Biochemist: Which surface of the target does this antibody Fv cover?

Structural biologist: The target is a phage protein, and the Fv covers one of its helices, the neighbouring strands and loops, and the end of another helix.

Biochemist: Here is the target sequence: MSILNELKFIADMCNIPVETGRFSGVPPDIYIVITPLIDLFEVHADNAPGYEVQEARLSLFVKGSYTAIKNAIVRTLLGADFTITDRRYIGHEDDTDYHHYAIDVAKSYEFQLEMEE

And the starting Fv: VH: QVQLVQSGAEVKKPGASVKVSCKGSGYTFKYDDMHWVRQAPGQRLEWIGEIDPAVRKAYYNQKFKGRVTLTVDISASTAYMELSSLRSEDTAVYYCARLPDGFGPYMGEAVWGQGTLVTVSS VL: DVVMTQSPLSLPVTPGEPASISCRSSQSLVLLINYNYLNWYLQKPGQSPQLLIYGASNRDSGVPDRFSGSGSGTDFTLKISRVEAEDVGVYYCMQFLEPPYTFGQGTKVEIK

Co-folded model of the target and the binder:
């Protein structure tokens, strides 16, 4: 399981269109862009990592009022055991009328180093 | 258990200001917007505004723009509403609230403070 | 602003009988295909409002199943299948889609 796959699942539950990296075509009035940020390993005794921490940015774009959707997404991420590492109101794009709100999240995933044949 | 505890009743004269506090507990304060709502005697509930504690950005009902200021102190888990240039029609019970949001199984707990009576009289 | 209109404004009921409250919004409250941004609150005498129904039809935790919500878009209904004495108070619908968020006028339910 990757953070990107889980975030896509969250957005699908919310019925919000998602693009990874860049939205192609004509953007809808509400959409999310998911951008991977970083993967870190935690080293344990015996030099085998047990978990990796993955981070991503969820960029929310909304024409008109955005706070109800933003709040619902934040609450859903917390309920799904994501750590919210940063939140920023980026601004309003005057040309397109989108508000842009960014939510940075992290989650740990089990890492398996094998395999041999 | 999520709780919102508000400051006590205030009596003010016209033209003064009032600052109502709302202390949250039982949740991580910076994750959820705090809403403010008032109710004048015999009147419907009226939304004043909301503040996003993480980015310290507030949104106001235009009816109150210029007279209301929402702030937070994250380290104290406390939100504040200040209403200036008070008039007799600002006499009301003022509530802080977490409103219901989230999707599916992840709906958050909705909680209201106990209310703060602000009386404006000469 | 989105105008929320409740009917009736006063609802005297006999205990054990059903009650129905209507709420209409001046614009659709559907932002996402599956979700209506409409909540129902009960304010008992001398108390803060308490959430009953969120998303038009979902009961909040601990709310008895005699309360149900229905409707979509602009027309919404709260039903109490059997009114009990503890159900007295003022019921409000609230739209939570478009700031300023707005409430209906309230429906005062009382035992006759």
């Amino acid at each position: 399981m990757s953070i990107l796959n889980e975030l896509k699942f969250i957005a699908d539950m919310c019925n919000i269109p998602v693009e990874t990296g860049r939205f192609s075509g004509v953007p809808p009035d509400i959409y999310i862009v998911i951008t991977p940020l970083i993967d870190l390993f935690e080293v344990h005794a015996d030099n085998a990592p047990g978990y990796e921490v993955q981070e991503a940015r969820l960029s929310l774009f909304v024409k008109g009022s955005y706070t109800a959707i933003k709040n619902a997404i934040v609450r859903t991420l917390l309920g799904a055991d994501f750590t919210i590492t940063d939140r920023r109101y980026i601004g309003h794009e005057d040309d397109t009328d989108y508000h842009h709100y960014a939510i940075d999240v992290a989650k740990s995933y089990e890492f398996q180093l094998e395999m041999e044949e | 258990q999520v709780q919102l505890v508000q400051s006590g009743a205030e009596v003010k004269k016209p033209g003064a200001s009032v600052k109502v506090s709302c202390k949250g507990s039982g949740y991580t304060f910076k994750y959820d917007d705090m809403h403010w709502v008032r109710q004048a005697p015999g009147q419907r509930l009226e939304w004043i505004g909301e503040i996003d504690p993480a980015v310290r950005k507030a949104y106001y009902n235009q009816k109150f723009k210029g007279r209301v200021t929402l702030t937070v102190d994250i380290s104290a888990s406390t939100a504040y509403m200040e209403l200036s240039s008070l008039r007799s029609e600002d006499t009301a019970v003022y509530y802080c609230a977490r409103l219901p949001d989230g999707f599916g199984p992840y709906m958050g707990e909705a909680v209201w403070g106990q209310g703060t009576l602000v009386t404006v009289s000469s | 602003d989105v105008v929320m209109t409740q009917s009736p404004l006063s609802l005297p009921v006999t205990p054990g009988e059903p009650a129905s409250i209507s709420c209409r919004s001046s614009q659709s409250l559907v932002l996402l295909i599956n979700y209506n941004y409409l909540n129902w609150y009960l304010q008992k005498p001398g108390q803060s409002p308490q959430l009953l129904i969120y998303g038009a039809s979902n009961r909040d935790s601990g709310v008895p199943d005699r309360f149900s919500g229905s409707g979509s878009g602009t027309d919404f209904t709260l039903k109490i299948s059997r009114v009990e004495a503890e159900d007295v108070g003022v019921y409000y619908c609230m739209q939570f889609l478009e700031p300023p968020y707005t409430f209906g006028q309230g429906t005062k339910v009382e035992i006759k």

How are replacements judged?

Structural biologist: Every structure and outcome is computed, with nothing measured in a lab. Each round is compared with the reference, the best design so far. Numbering is sequential along each chain.

Biochemist: Tighter or looser binding after heavy-chain Val55 to Tyr?

Structural biologist: Far looser, by prediction. Valine rests against target Arg87, Arg88 and Tyr101 on the strands. The tyrosine variant has no reliable pose, so I can only infer that its ring is too large for this spot.

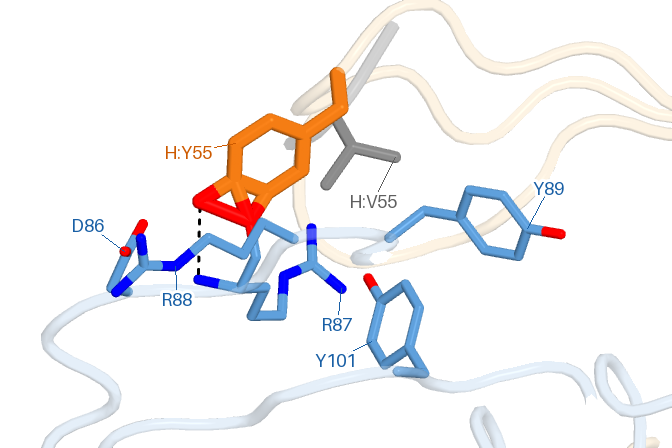
Heavy-chain Val55 to Tyr near target Arg87, Arg88, Tyr89 and Tyr101, with the old side chain gray, the new one orange and target residues blue. Here and below, any dashes link polar atoms that lie close in one sampled model; only those that persist from model to model count as bonds in the text.

Biochemist: Is light-chain Phe96 to Val a better binder, a worse one, or equivalent?

Structural biologist: A much worse predicted binder. Phenylalanine only grazes target Ala68, yet the variant cannot be placed with confidence. Target contacts don't explain that; perhaps the ring supports the surrounding antibody loops.

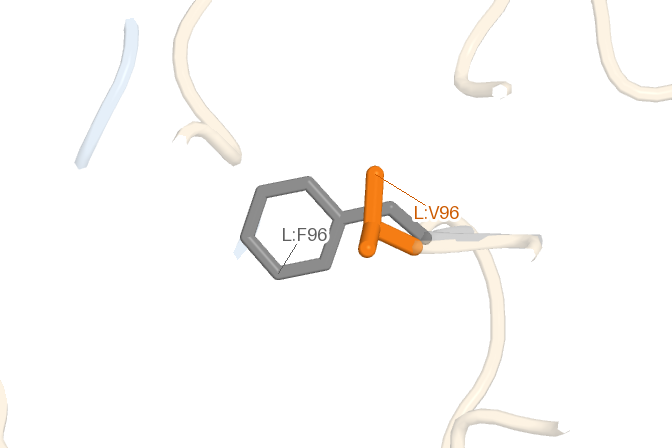
Light-chain Phe96 to Val, with no target residue close enough to draw.

Biochemist: Does heavy-chain Asp101 to Lys lose or gain affinity?

Structural biologist: It loses a great deal of predicted affinity. Aspartate lies against target Asn71 and Arg75 on the central helix. Lysine leaves the pose uncertain, possibly because it brings a long, positive side chain beside that arginine.

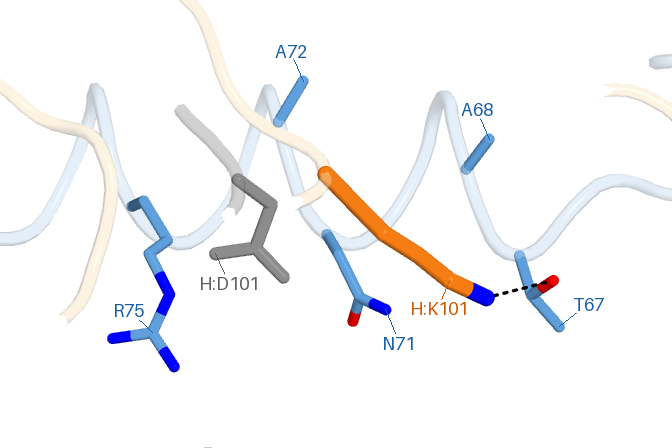
Heavy-chain Asp101 to Lys near target Asn71, Ala72 and Arg75.

Biochemist: What happens to binding with heavy-chain Asp52 to Thr plus light-chain Ile33 to Pro?

Structural biologist: It is expected to fall sharply. The aspartate forms a salt bridge with target Lys70 and a hydrogen bond with target Tyr101, while the isoleucine just brushes target Asn15. No dependable pose emerges. Threonine lacks the charge and proline could distort its loop, so either might be responsible.

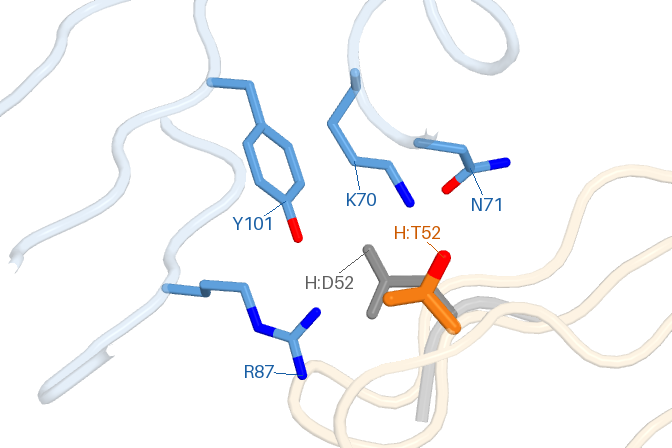
Heavy-chain Asp52 to Thr, laid onto the reference pose, near target Lys70, Asn71, Arg87 and Tyr101.

Biochemist: In what direction, if any, would heavy-chain Asp32 to Gly with Gly108 to Tyr move binding?

Structural biologist: Steeply downward in the prediction, with no trustworthy pose. Glycine cannot keep the aspartate's salt bridge to target Arg75, and tyrosine adds bulk where Gly108 scarcely reaches that same arginine. A floppier loop or crowding could also matter, but this round cannot separate the causes.

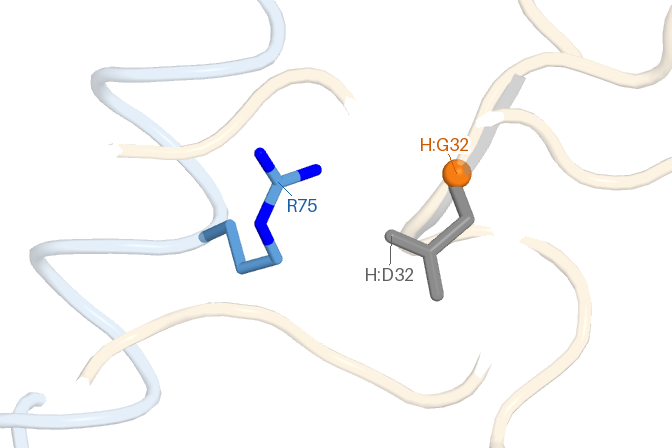
Heavy-chain Asp32 to Gly beside target Arg75.

Biochemist: Does heavy-chain Gly102 to Phe make the association less stable?

Structural biologist: Yes, far less stable as modelled. Glycine skims target Ala72, Arg75 and Thr76, and the variant has no convincing placement. The loop probably passes too close to the helix to admit a ring. The starting design remains the reference.

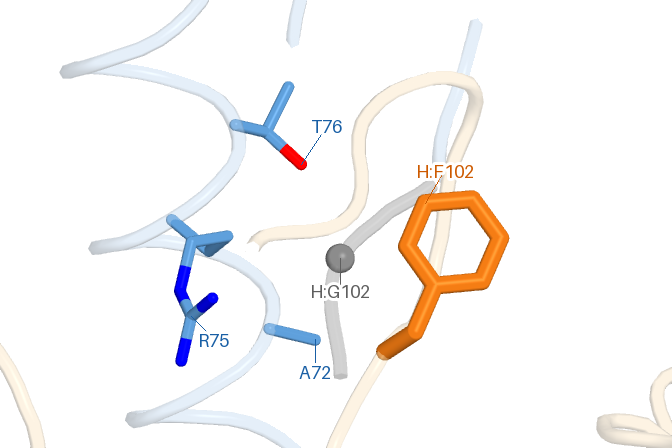
Heavy-chain Gly102 to Phe, laid onto the reference pose, near target Ala72, Arg75 and Thr76.

Biochemist: Tighter or looser after heavy-chain Asp101 to Gln?

Structural biologist: Tighter, by prediction, and this becomes the reference. Glutamine lies against target Asn71 and Arg75 as aspartate does, although heavy-chain Phe103 loses its backbone hydrogen bond to target Thr76. The contacts don't explain the gain. Taken with the lysine result, it suggests that a neutral polar group suits this position better than either charge.

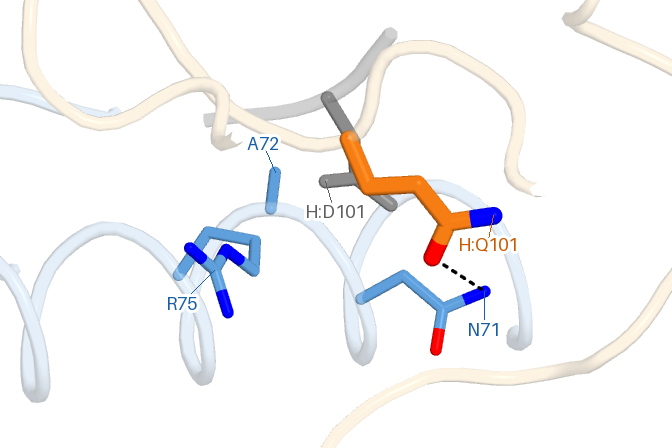
Heavy-chain Asp101 to Gln near target Asn71, Ala72 and Arg75.

Biochemist: How does heavy-chain Lys30 to Trp rate: better, worse or equivalent?

Structural biologist: A better predicted binder, so it is carried forward. The backbone hydrogen bond to target Arg87 stays, and tryptophan now settles against target Ile84 and Arg87. Its broad ring plausibly covers surface that flexible lysine leaves exposed. Heavy-chain Asp52 also gains a salt bridge to that arginine.

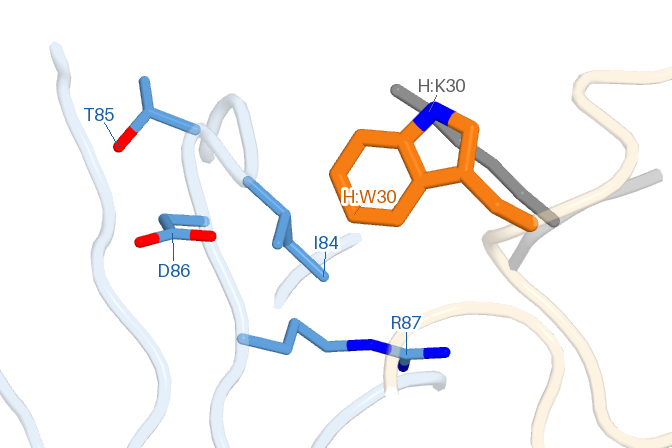
Heavy-chain Lys30 to Trp near target Ile84, Thr85, Asp86 and Arg87.

Biochemist: Does heavy-chain Trp30 to Asp with Ala54 to Asp lose or gain affinity?

Structural biologist: It loses heavily in predicted affinity. Asp30 keeps the backbone hydrogen bond but gives up the ring's packing. Asp54 adds a salt bridge to target Arg87, yet heavy-chain Asp52 loses its hold on target Tyr101. Lost packing or clustered negative charges may outweigh the new bridge, though neither replacement is tested alone.

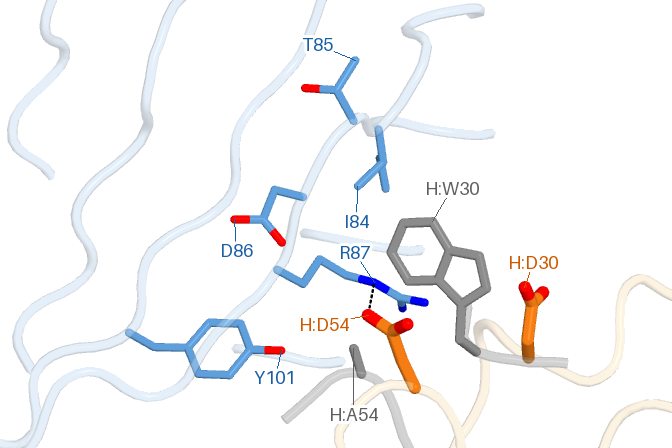
Heavy-chain Trp30 to Asp and Ala54 to Asp near target Ile84, Arg87 and Tyr101.

Biochemist: What happens to binding with heavy-chain Phe103 to Ile?

Structural biologist: It is expected to stay put. Isoleucine keeps contact with target Cys14 and Ala72 while losing Ile69, so a smaller hydrophobic group seems adequate between the helices. The reference keeps phenylalanine.

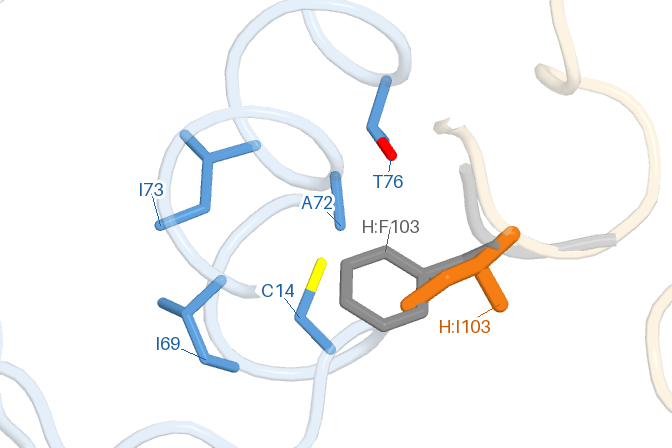
Heavy-chain Phe103 to Ile near target Cys14, Ile69 and Ala72.

Biochemist: Which way, if any, does heavy-chain Tyr31 to Asp move binding?

Structural biologist: Neither way, as computed, so tyrosine stays. Both residues touch target Leu78 and hydrogen-bond through their backbone to target Arg87. Aspartate adds a salt bridge to that arginine, but heavy-chain Asp52 loses its own, so the exchange may simply cancel out.

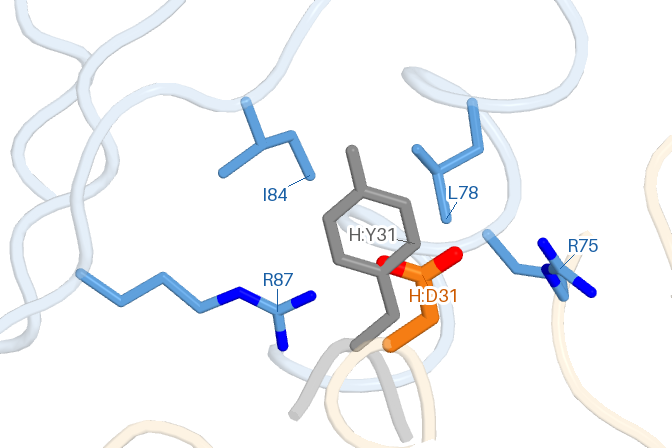
Heavy-chain Tyr31 to Asp near target Leu78, Ile84 and Arg87.

Biochemist: Does light-chain Leu31 to Ile destabilize the association?

Structural biologist: No, predicted stability is about the same. Either isomer offers a similar hydrophobic surface to target Ile69. Some packing elsewhere drops away, including light-chain Leu32 against target Ile16, without evident cost. The reference is unchanged.

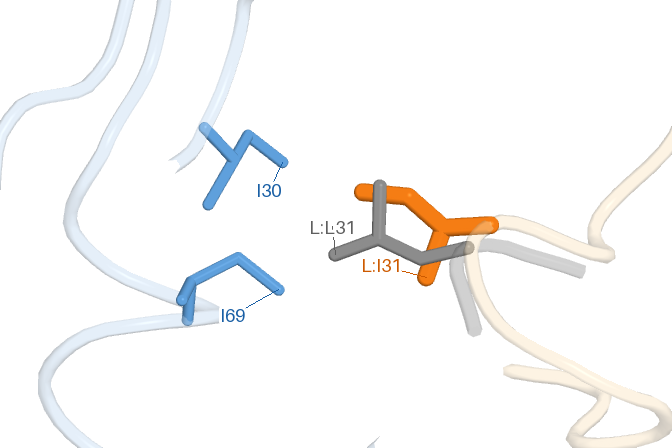
Light-chain Leu31 to Ile near target Ile30 and Ile69.

Biochemist: Tighter or looser after heavy-chain Tyr106 to Gln?

Structural biologist: Neither, really, in the prediction. Tyrosine lies across target Met13, Thr76 and Gly79, whereas glutamine leans on target Arg75. The ring appears replaceable despite its reach, perhaps because the new contact compensates. The reference retains it.

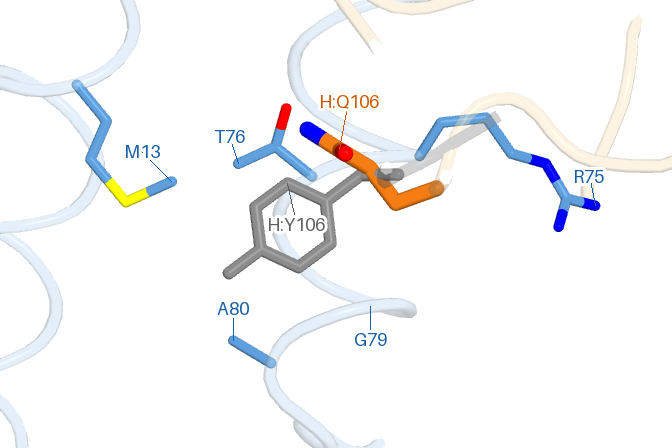
Heavy-chain Tyr106 to Gln near target Met13, Arg75, Thr76 and Gly79.

Biochemist: Is heavy-chain Met107 to Trp better, worse or equivalent?

Structural biologist: A better binder as modelled, and the new reference. Methionine hardly reaches target Arg75, and tryptophan has no consistent target contact. However, heavy-chain Phe103 now meets target Ile16 and Ile73 and regains its backbone hydrogen bond to target Thr76, while heavy-chain Val55 slips off target Arg87. I infer an indirect effect, with tryptophan helping to seat its loop.

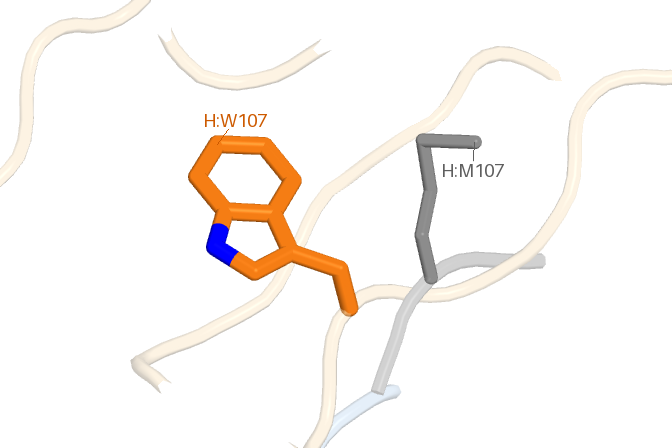
Heavy-chain Met107 to Trp, with no target residue close enough to draw.

Biochemist: Does light-chain Leu32 to Tyr lose or gain affinity against that reference?

Structural biologist: It loses predicted affinity, so leucine stays. Leucine nestles against target Ile16 and Ile30, while tyrosine shifts to target Ile69. Heavy-chain Phe103 also loses target Ile16, and light-chain Tyr35 loses its packing against target Cys14. The larger, more polar ring may unsettle this hydrophobic patch.

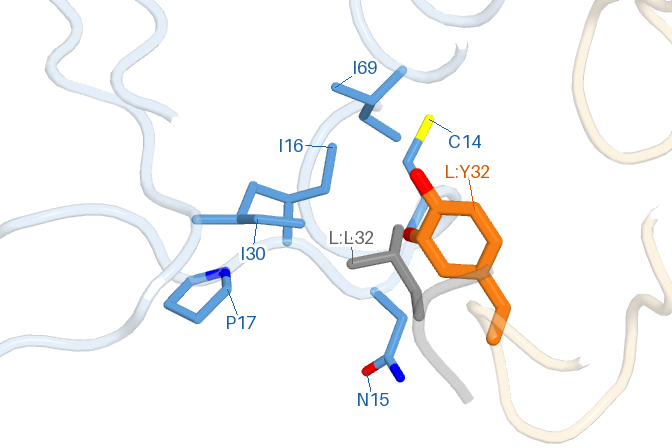
Light-chain Leu32 to Tyr near target Cys14, Ile16, Ile30 and Ile69.

Biochemist: What happens to binding with heavy-chain Asp32 to Tyr plus Gln101 to Ser?

Structural biologist: It is predicted to go up, and both are kept. Tyrosine trades the salt bridge with target Arg75 for packing that spans Arg75 and Leu78. Serine stays against target Asn71, hydrogen-bonding to its backbone in place of glutamine's bond to that residue. Heavy-chain Arg98 also no longer sits close to target Arg75, which may ease repulsion. Neither replacement can take the credit alone.

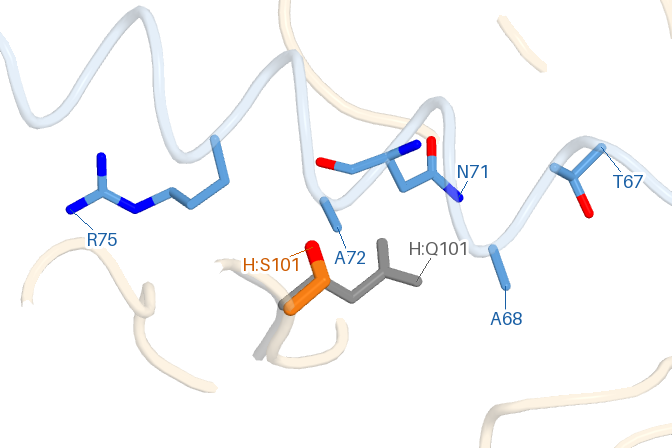
Heavy-chain Gln101 to Ser near target Asn71, Ala72 and Arg75.

Biochemist: Which design ranks best overall?

Structural biologist: That one, carrying heavy-chain Lys30 to Trp, Asp32 to Tyr, Asp101 to Ser and Met107 to Trp. Its predicted binding is far better than the start's, and its interface is modelled with confidence.

Its sequence is: VH: QVQLVQSGAEVKKPGASVKVSCKGSGYTFWYYDMHWVRQAPGQRLEWIGEIDPAVRKAYYNQKFKGRVTLTVDISASTAYMELSSLRSEDTAVYYCARLPSGFGPYWGEAVWGQGTLVTVSS VL: DVVMTQSPLSLPVTPGEPASISCRSSQSLVLLINYNYLNWYLQKPGQSPQLLIYGASNRDSGVPDRFSGSGSGTDFTLKISRVEAEDVGVYYCMQFLEPPYTFGQGTKVEIK

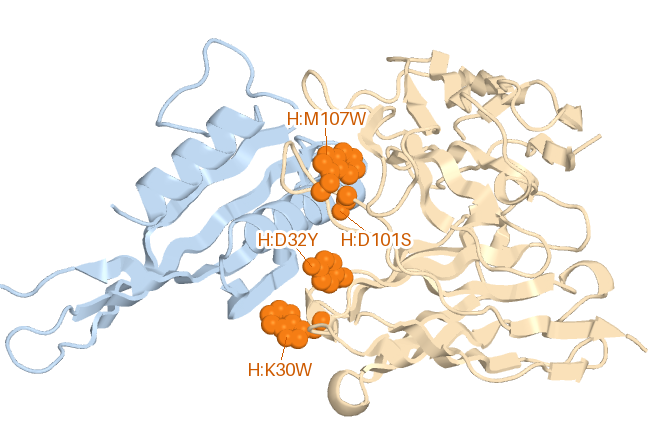
The whole final complex, with the target pale blue, the binder pale orange and side chains that differ from the start as orange spheres.

Biochemist: So what does this target want from a binder?

Structural biologist: The predictions favor a polar centre flanked by hydrophobic packing. In the centre, heavy-chain Asp33 and Asp52 pair with target Lys70, heavy-chain Glu50 hydrogen-bonds to target Thr67 and Asn71, and heavy-chain position 101 suits a neutral polar residue.

On one flank, aromatics at heavy-chain 30 and 32 cover target Ile84, Arg87, Arg75 and Leu78, though Tyr32 is seen only alongside Ser101. On the other, a hydrophobic residue at heavy-chain 103 and leucine at light-chain 32 meet the patch around target Ile16. Heavy-chain Trp107 and light-chain Phe96 seem to help indirectly, while heavy-chain 31 and 106 and light-chain 31 tolerate the alternatives tried.

The predictions argue against large rings at heavy-chain 55 and 102 or light-chain 32, a positive charge at heavy-chain 101, and acids at heavy-chain 30 and 54 together, even when one of them adds a salt bridge.